How does a small helical protein grip a surface of strands and loops where greasy side chains sit among charges and backbone groups that want hydrogen bonds? That is the problem posed by this site on a bacterial DUF6265 domain-containing protein. Our binder has 92 residues and meets the site mainly with its first two helices. All structures and binding outcomes here are computed rather than measured.

The target: MKSIFILLFCFSISCNAQNTLKLAKGEESPKATLEDVSWISGHWKGEAFGGIAEEIWSPPLGDSMMFVFKLVADGKVQFYEIGHIQQTERTLILQLKHFHGSLKGWEEKDDTVDFKLVKIEDNRAYFEGFTVEKISANEINMYVVIGHEDGTSEEAKFNYKRVE

The starting binder: GLRNFMLHWLLFLFFYNDAEARTAFFDFLQALGEAESREDERRVIRDFLERARGILARLREEMPGFTPEQQRALNGLIAAYEEFTREFRASE

Co-folded model of the target and the binder:
């Protein structure tokens, strides 16, 4: 009886791991194409921060699936994200920048926030610190990690419903 | 840097949507986006760091009543605030 509880507890802790991943040292992104993540395409809305998060993702065209994000609260855009998933020769990378409602940027001109591909599963695409999860044709989750200086991290979850 | 500090503020609001912290942060984003010069940007940042100090002090006093996730998010935000404040003052 006690051994069964210990095993269940250890299994439960393992099952409660964070939804985001990182590449291990020396690990390379797996082979992938934009088709593997084309299900992210669409118009999505969800509640966040006491407001509405809205995201629009283009279907694959050329070497890119582009996207825009905005947070609307108190009747105003609080900030935007603009980015894409880019097809490289072998794999995918997600890149974005943040902007004020005026489109003044948060990052310096040549800086981007980059998320290398870690893994693709039937219903999940894992980029470093950023995971997209398909719940159904009309519902997805996005998980974003923010790391602390002490090596711990926290995960924010955005639940989105398809607008169309 | 400033971006990291802003992202930690959003992370904290995700776990604990404190009305004063939310209002102060969104006011800051609006003011920063409207700034017309580097001098104005620095003034906006300085004013927010002053406002943030009082808010974070209150939240720290309330922290024993938070969930573990809320406490970690707040401690992360406080650390980001202290780091950015040092960077900002060093640049003035």
């Amino acid at each position: 009886m006690k051994s069964i509880f210990i095993l269940l507890f250890c299994f439960s802790i393992s099952c409660n791991a964070q939804n985001t991943l990182k590449l291990a040292k020396g690990e390379e992104s797996p082979k992938a194409t934009l088709e593997d993540v084309s299900w992210i395409s669409g118009h999505w809305k969800g509640e966040a921060f006491g407001g509405i998060a809205e995201e629009i993702w283009s279907p694959p065209l050329g070497d890119s699936m582009m996207f825009v994000f905005k947070l609307v609260a108190d009747g105003k855009v609080q900030f935007y994200e603009i980015g894409h998933i880019q097809q490289t020769e072998r794999t995918l990378i997600l890149q974005l920048k943040h902007f004020h409602g005026s489109l003044k940027g948060w990052e310096e001109k040549d800086d981007t926030v980059d998320f290398k591909l870690v893994k693709i599963e039937d219903n999940r695409a894992y980029f470093e610190g950023f995971t997209v999860e398909k719940i159904s044709a009309n519902e997805i989750n996005m998980y974003v990690v923010i790391g602390h200086e002490d090596g711990t991290s926290e995960e924010a979850k955005f639940n989105y419903k398809r607008v169309e | 840097g400033l971006r990291n500090f802003m992202l930690h503020w959003l992370l904290f609001l995700f776990f604990y949507n404190d009305a004063e912290a939310r209002t102060a942060f969104f006011d800051f984003l609006q003011a920063l986006g409207e700034a017309e010069s580097r001098e104005d940007e620095r003034r906006v940042i300085r004013d927010f760091l002053e406002r943030a100090r009082g808010i974070l002090a209150r939240l720290r006093e309330e922290m024993p009543g938070f969930t573990p996730e809320q406490q970690r998010a707040l401690n992360g935000l406080i650390a980001a605030y202290e780091e950015f404040t040092r960077e900002f003052r060093a640049s003035e």

Each step is compared with the reference, meaning the best design so far.

## Step 1: F26Y

The binder's F26, on helix 2, rests against target L71, A73 and Q78. Would F26Y hurt the binder's grip? No, it is predicted to improve it greatly, and this variant becomes the reference.

Tyrosine keeps those contacts and adds a hydrogen bond to the backbone of target F49, although binder L29 loses its backbone bond to target H100. The likely advantage is a hydroxyl that anchors a ring that already fits.

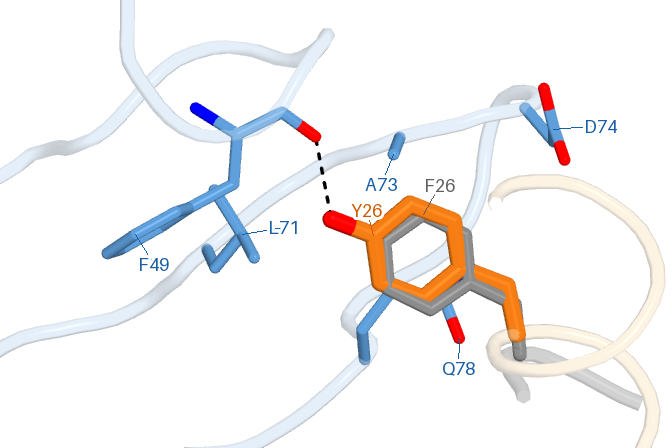
F26Y beside target F49, L71, A73 and Q78, with the old side chain in gray, the new one in orange and target residues in blue. Dashes in these pictures mark polar contacts in a single prediction; the text counts only contacts that most of the models share.

## Step 2: F14Q

On helix 1, F14 lies against target F49, A156 and K157. What does F14Q do to binding? It strengthens predicted binding, and the change is carried forward.

Glutamine touches target F49 and F158 and hydrogen-bonds to the backbones of F49 and K157. Elsewhere, binder R22 gains a salt bridge to target D74. An amide can satisfy backbone groups that a phenyl ring can only cover, which probably explains the gain.

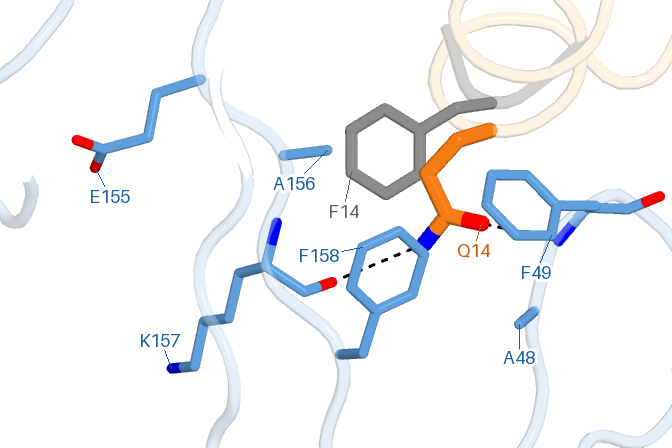
F14Q among target F49, A156, K157 and F158.

## Step 3: L29F

L29, on helix 2, touches target Q78. Is L29F enhancing, neutral or detrimental for affinity? Strongly detrimental, by prediction, so leucine stays.

The ring reaches target F5, Q78, F79 and W106, but the whole binder shifts. Its R3 loses a salt bridge to target E107, and its M6 and H8 come away from target W106 and I146. The extra bulk seems to fit only at the expense of contacts along helix 1.

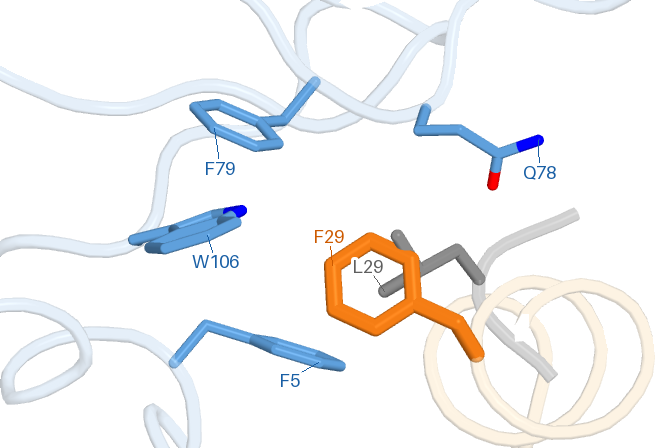
L29F with target F5, Q78, F79 and W106.

## Step 4: N17D

N17 sits in a binder loop and just grazes target G50. Does N17D improve on the reference? No, predicted binding is on a par, and the reference stands.

Aspartate makes the same glancing contact, while binder H8 picks up a hydrogen bond to the backbone of target G147. Position 17 is probably too peripheral for the new charge to matter.

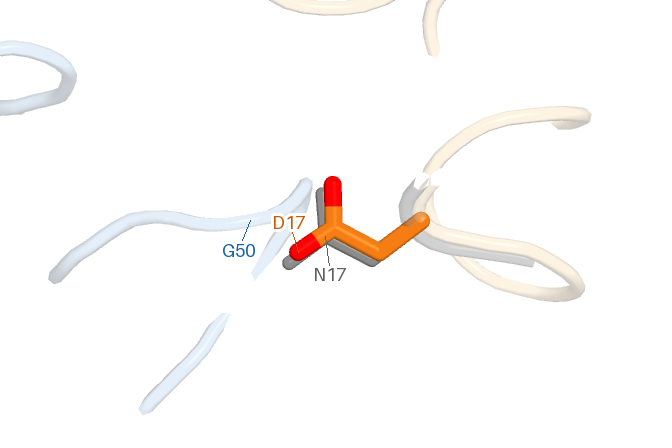
N17D next to target G50.

## Step 5: M6P

M6, in helix 1, leans on target W106. What is the net effect of M6P? A net loss in computed binding, so the change is dropped.

Proline finds no lasting contact with the target, and the salt bridge from binder R3 to target E107 disappears. Proline has little reach and lacks the backbone NH that helices use for hydrogen bonding, so it may both uncover the tryptophan and unsettle the helix.

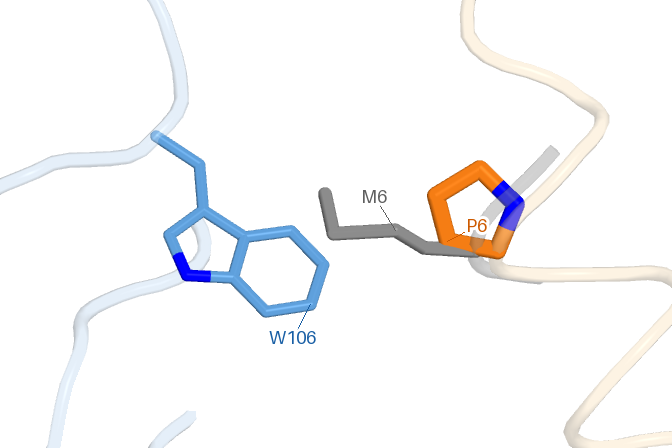
M6P and target W106.

## Step 6: H8Y and L29I

H8 on helix 1 touches target I146, and L29 touches target Q78. Is binding lost with H8Y and L29I together? Yes, predicted binding declines sharply, and neither change is kept.

Y8 sits against target I146 and H148, with hydrogen bonds to H148 and the G147 backbone. I29 trades target Q78 for W106. These contacts look reasonable and do not explain the loss. Isoleucine's branching near the backbone may suit the helix less well, but the two effects cannot be separated.

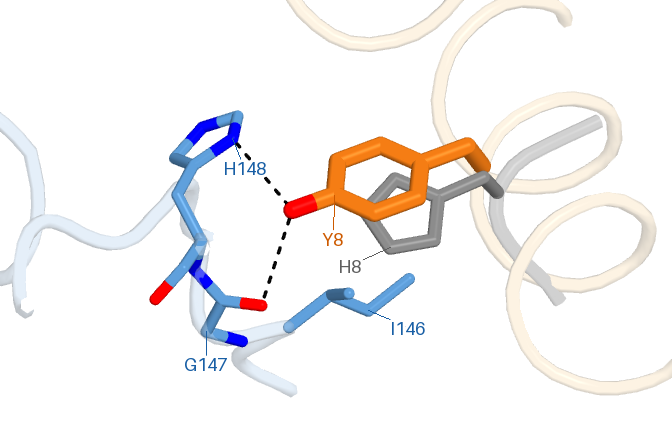
H8Y beside target I146, G147 and H148.

## Step 7: Y26R

The binder's Y26 bonds to the target's F49 backbone and lies against its L71, A73 and Q78. Would Y26R hurt the grip? Yes, it is expected to weaken it severely, so tyrosine remains.

Arginine forms a salt bridge with target D74 and still touches Q78, but gives up the F49 bond and the contacts with L71 and A73. Binder Q30 also loses its hold on target K76, V77 and Q78. A flexible, charged chain is apparently a poor substitute for a ring on this partly nonpolar patch.

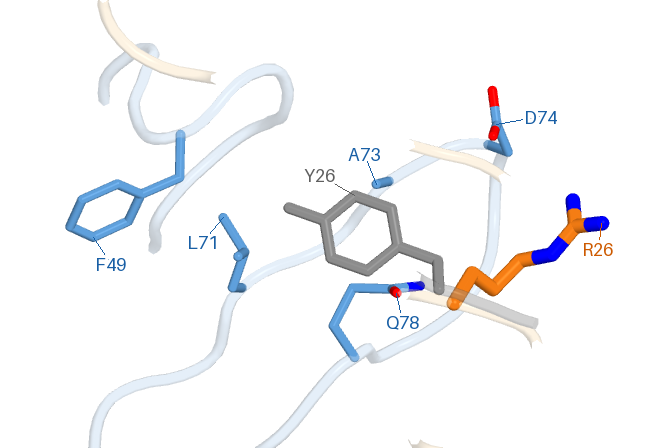
Y26R with target F49, L71, A73, D74 and Q78.

## Step 8: H8Y and L32Q

Binder H8 contacts target I146, while L32 on helix 2 rests on target H100 and makes a backbone hydrogen bond to K104. What does pairing H8Y with L32Q do? It greatly weakens predicted binding, and the reference is unchanged.

The binder shifts, and neither new side chain holds a consistent contact. Its Q14 and Q30 lose contacts too. Removing a nonpolar anchor at position 32 could be responsible, but so could H8Y, which has now appeared in two poor pairs without being tested alone.

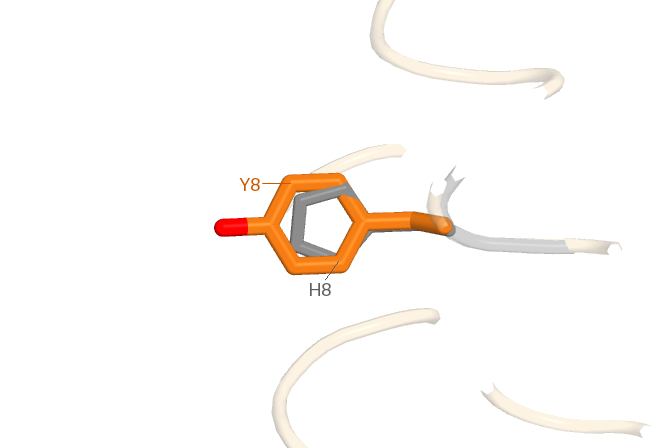
H8Y with the old binder laid onto the new pose, and no target residue close enough to draw.

## Step 9: M6F and E83K

Binder M6 touches target W106, and E83 on helix 4 sits against target E149, negative beside negative. Are M6F and E83K together enhancing, neutral or detrimental? Enhancing, in the prediction, and both join the reference.

F6 stays on the tryptophan, and K83 forms a salt bridge with target E149. Binder R3 also reaches target V113, and hydrogen bonds return from binder H8 and L29 to target G147 and H100. Turning repulsion into attraction is a plausible explanation, though neither change is tested alone.

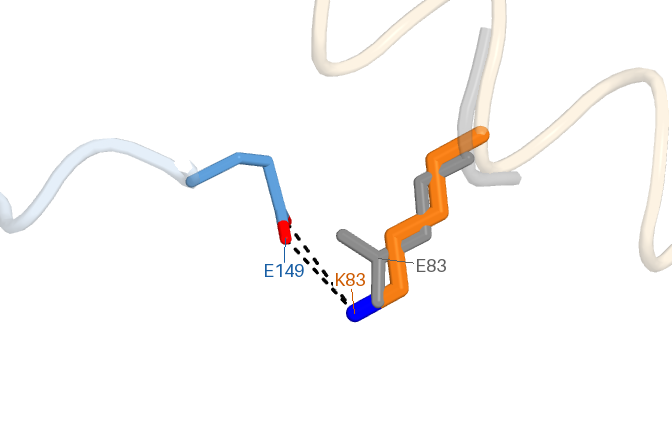
E83K beside target E149.

## Step 10: L13V

L13, on helix 1, touches target F49. Does the L13V version bind better than the reference? No, the two are predicted to be about level, so leucine is retained.

Valine still reaches that ring, suggesting that a smaller nonpolar side chain is enough. Binder E69 comes close to the similarly charged target E154, with no evident net cost.

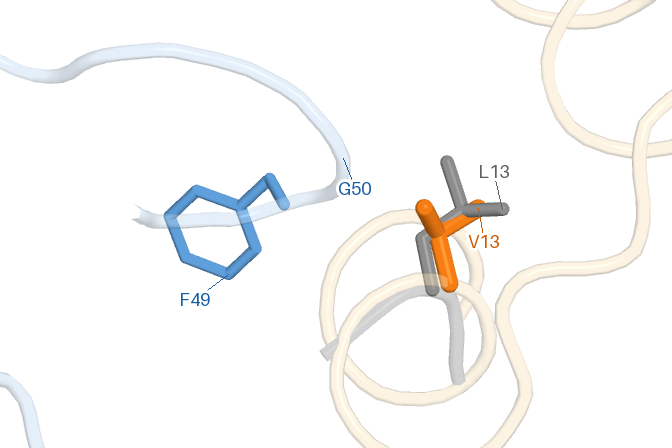
L13V near target F49 and G50.

## Step 11: L29F in a new setting

In the current reference, L29 makes a backbone hydrogen bond to target H100. What is the net effect of L29F now? A net loss in modelled binding, and leucine stays again.

Phenylalanine keeps that bond and presses against target F79, H100 and W106. Its binder neighbor Q30 gains a hydrogen bond to target K76, but loses its packing there and its bond to the V77 backbone. As in step 3, the ring seems to win contacts by disturbing the fit elsewhere.

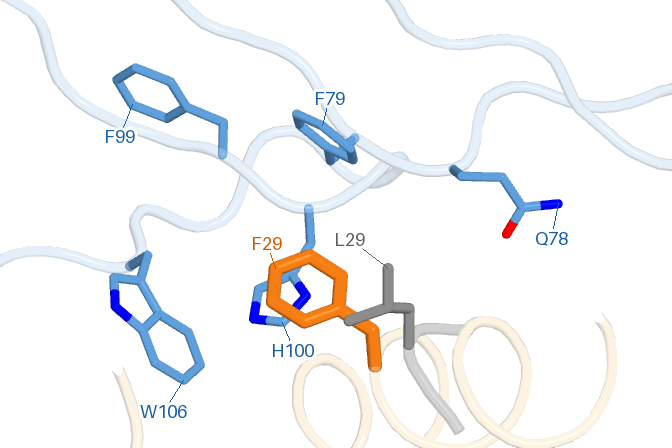
L29F among target Q78, F79, H100 and W106.

## Step 12: H8E and Q30N

Binder H8 now touches target I146 and H148, bonding to H148 and the G147 backbone. Q30, on helix 2, lies against target K76 and bonds to Q78 and the V77 backbone. Is binding lost with H8E and Q30N? No, it is predicted to be preserved, though with no gain the reference stands.

E8 keeps only the packing and hydrogen bond with target H148, and N30 bonds to target K76. Both positions appear to accept other polar side chains, although one change could be masking the other.

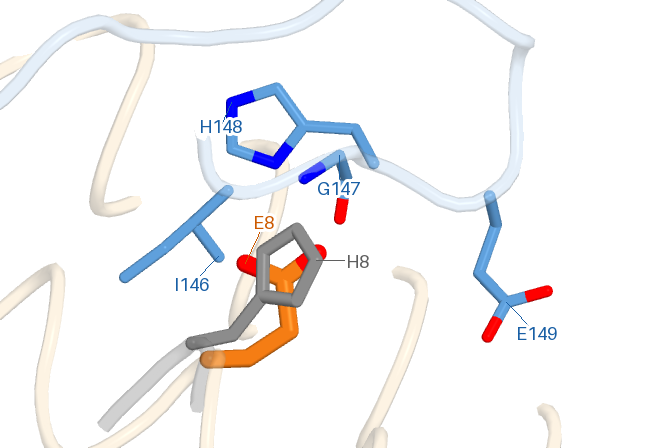
H8E with target I146, G147, H148 and E149.

## Step 13: L11F

L11, in helix 1, sits against target I146 and E154. Would L11F loosen the grip? No, predicted binding holds steady, and the change is not adopted.

The ring spreads across target V144, V145, I146 and A156, while binder H8 loses its bond to the target's G147 backbone. There seems to be room for bulk here, with the wider contact perhaps offsetting the lost bond.

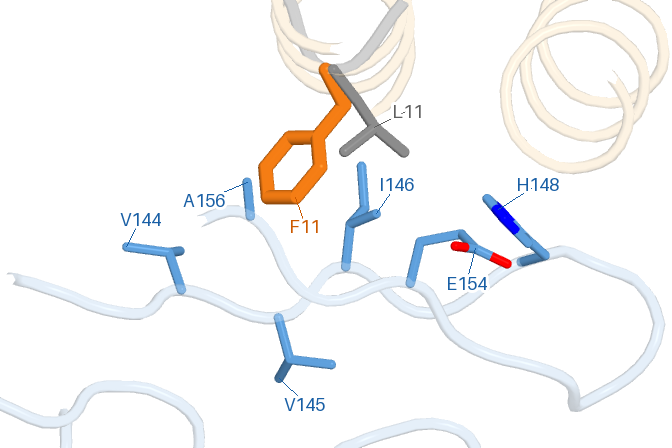
L11F beside target V144, V145, I146, E154 and A156.

## Step 14: R22G

R22, on helix 2, touches target G50 and forms a salt bridge with D74. What does R22G do to binding? It weakens it in the prediction, so arginine is kept.

Glycine only brushes target D74, and binder L13 loses contact with target F49. The missing charge pair probably matters, and glycine's flexibility may also loosen the helix.

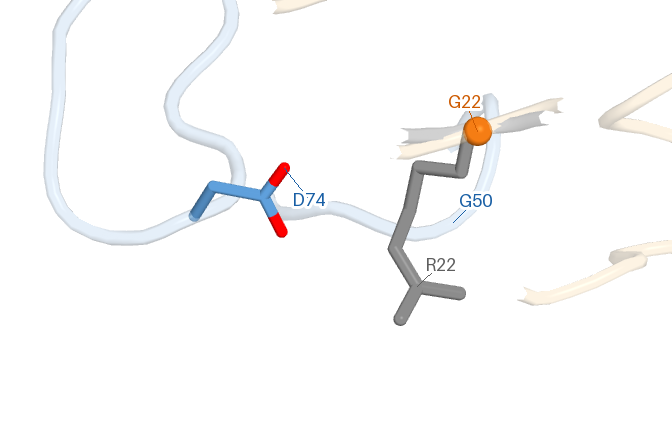
R22G with target G50 and D74.

## Step 15: F6K

The binder's F6 rests on target W106. Is F6K enhancing, neutral or detrimental? Neutral for predicted affinity, and phenylalanine stays.

Lysine also lies against the tryptophan, and binder L29 regains contact with target Q78. Methionine, phenylalanine and lysine all reach this ring where proline does not, so reach and helix compatibility probably count for more than aromaticity. That hints, without proving it, that E83K drives the gain in step 9.

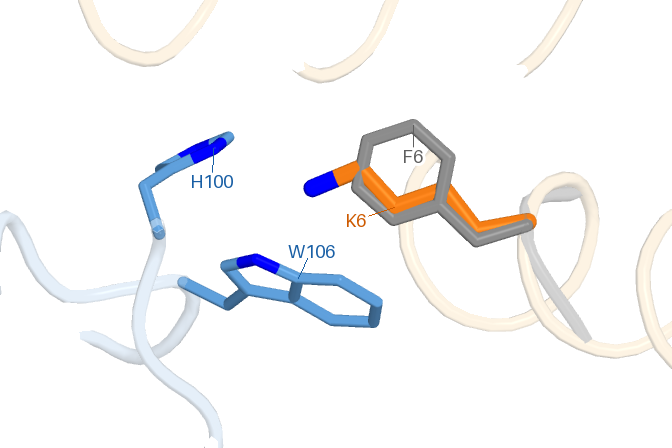
F6K near target H100 and W106.

## What the predictions favor

The best design carries F26Y, F14Q, M6F and E83K. It is predicted to bind far better than the start, and its interface is modelled with confidence.

Its sequence: GLRNFFLHWLLFLQFYNDAEARTAFYDFLQALGEAESREDERRVIRDFLERARGILARLREEMPGFTPEQQRALNGLIAAYEKFTREFRASE

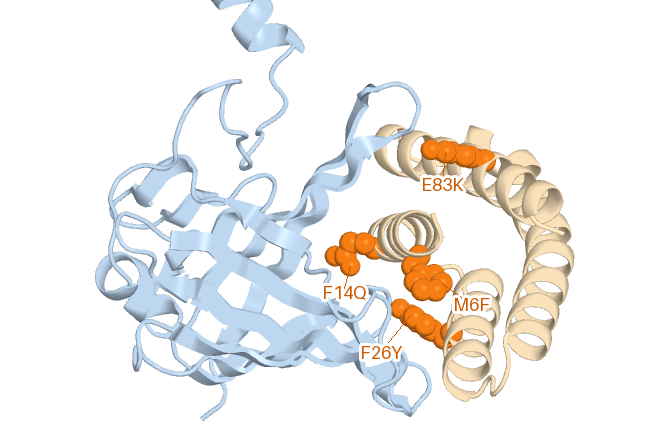
The whole final complex, with the target in pale blue, the binder in pale orange and side chains that differ from the start as orange spheres.

The predictions favor side chains that combine packing with hydrogen bonds to the target's backbone: tyrosine at binder position 26 and glutamine at 14, both reaching target F49. They also favor positive charges facing the target's acidic residues, with R22 opposite D74 and, less certainly, K83 opposite E149. Binder R3 and R72 pair similarly with target E107 and E154, though neither is varied.

Around these anchors there is some freedom. Binder position 6 appears to need a side chain long enough to lie on target W106, while positions 11 and 13 tolerate the nonpolar swaps tried and position 17 accepts an acid. Positions 8 and 30 accept a different polar pair.

The predictions argue against proline at 6, glycine at 22, arginine at 26 and phenylalanine at 29, and against tyrosine at 8 combined with either L29I or L32Q. Leucine remains the best-supported choice at 29 and 32. On this surface, a new contact is favored when it leaves the binder's main anchors in place.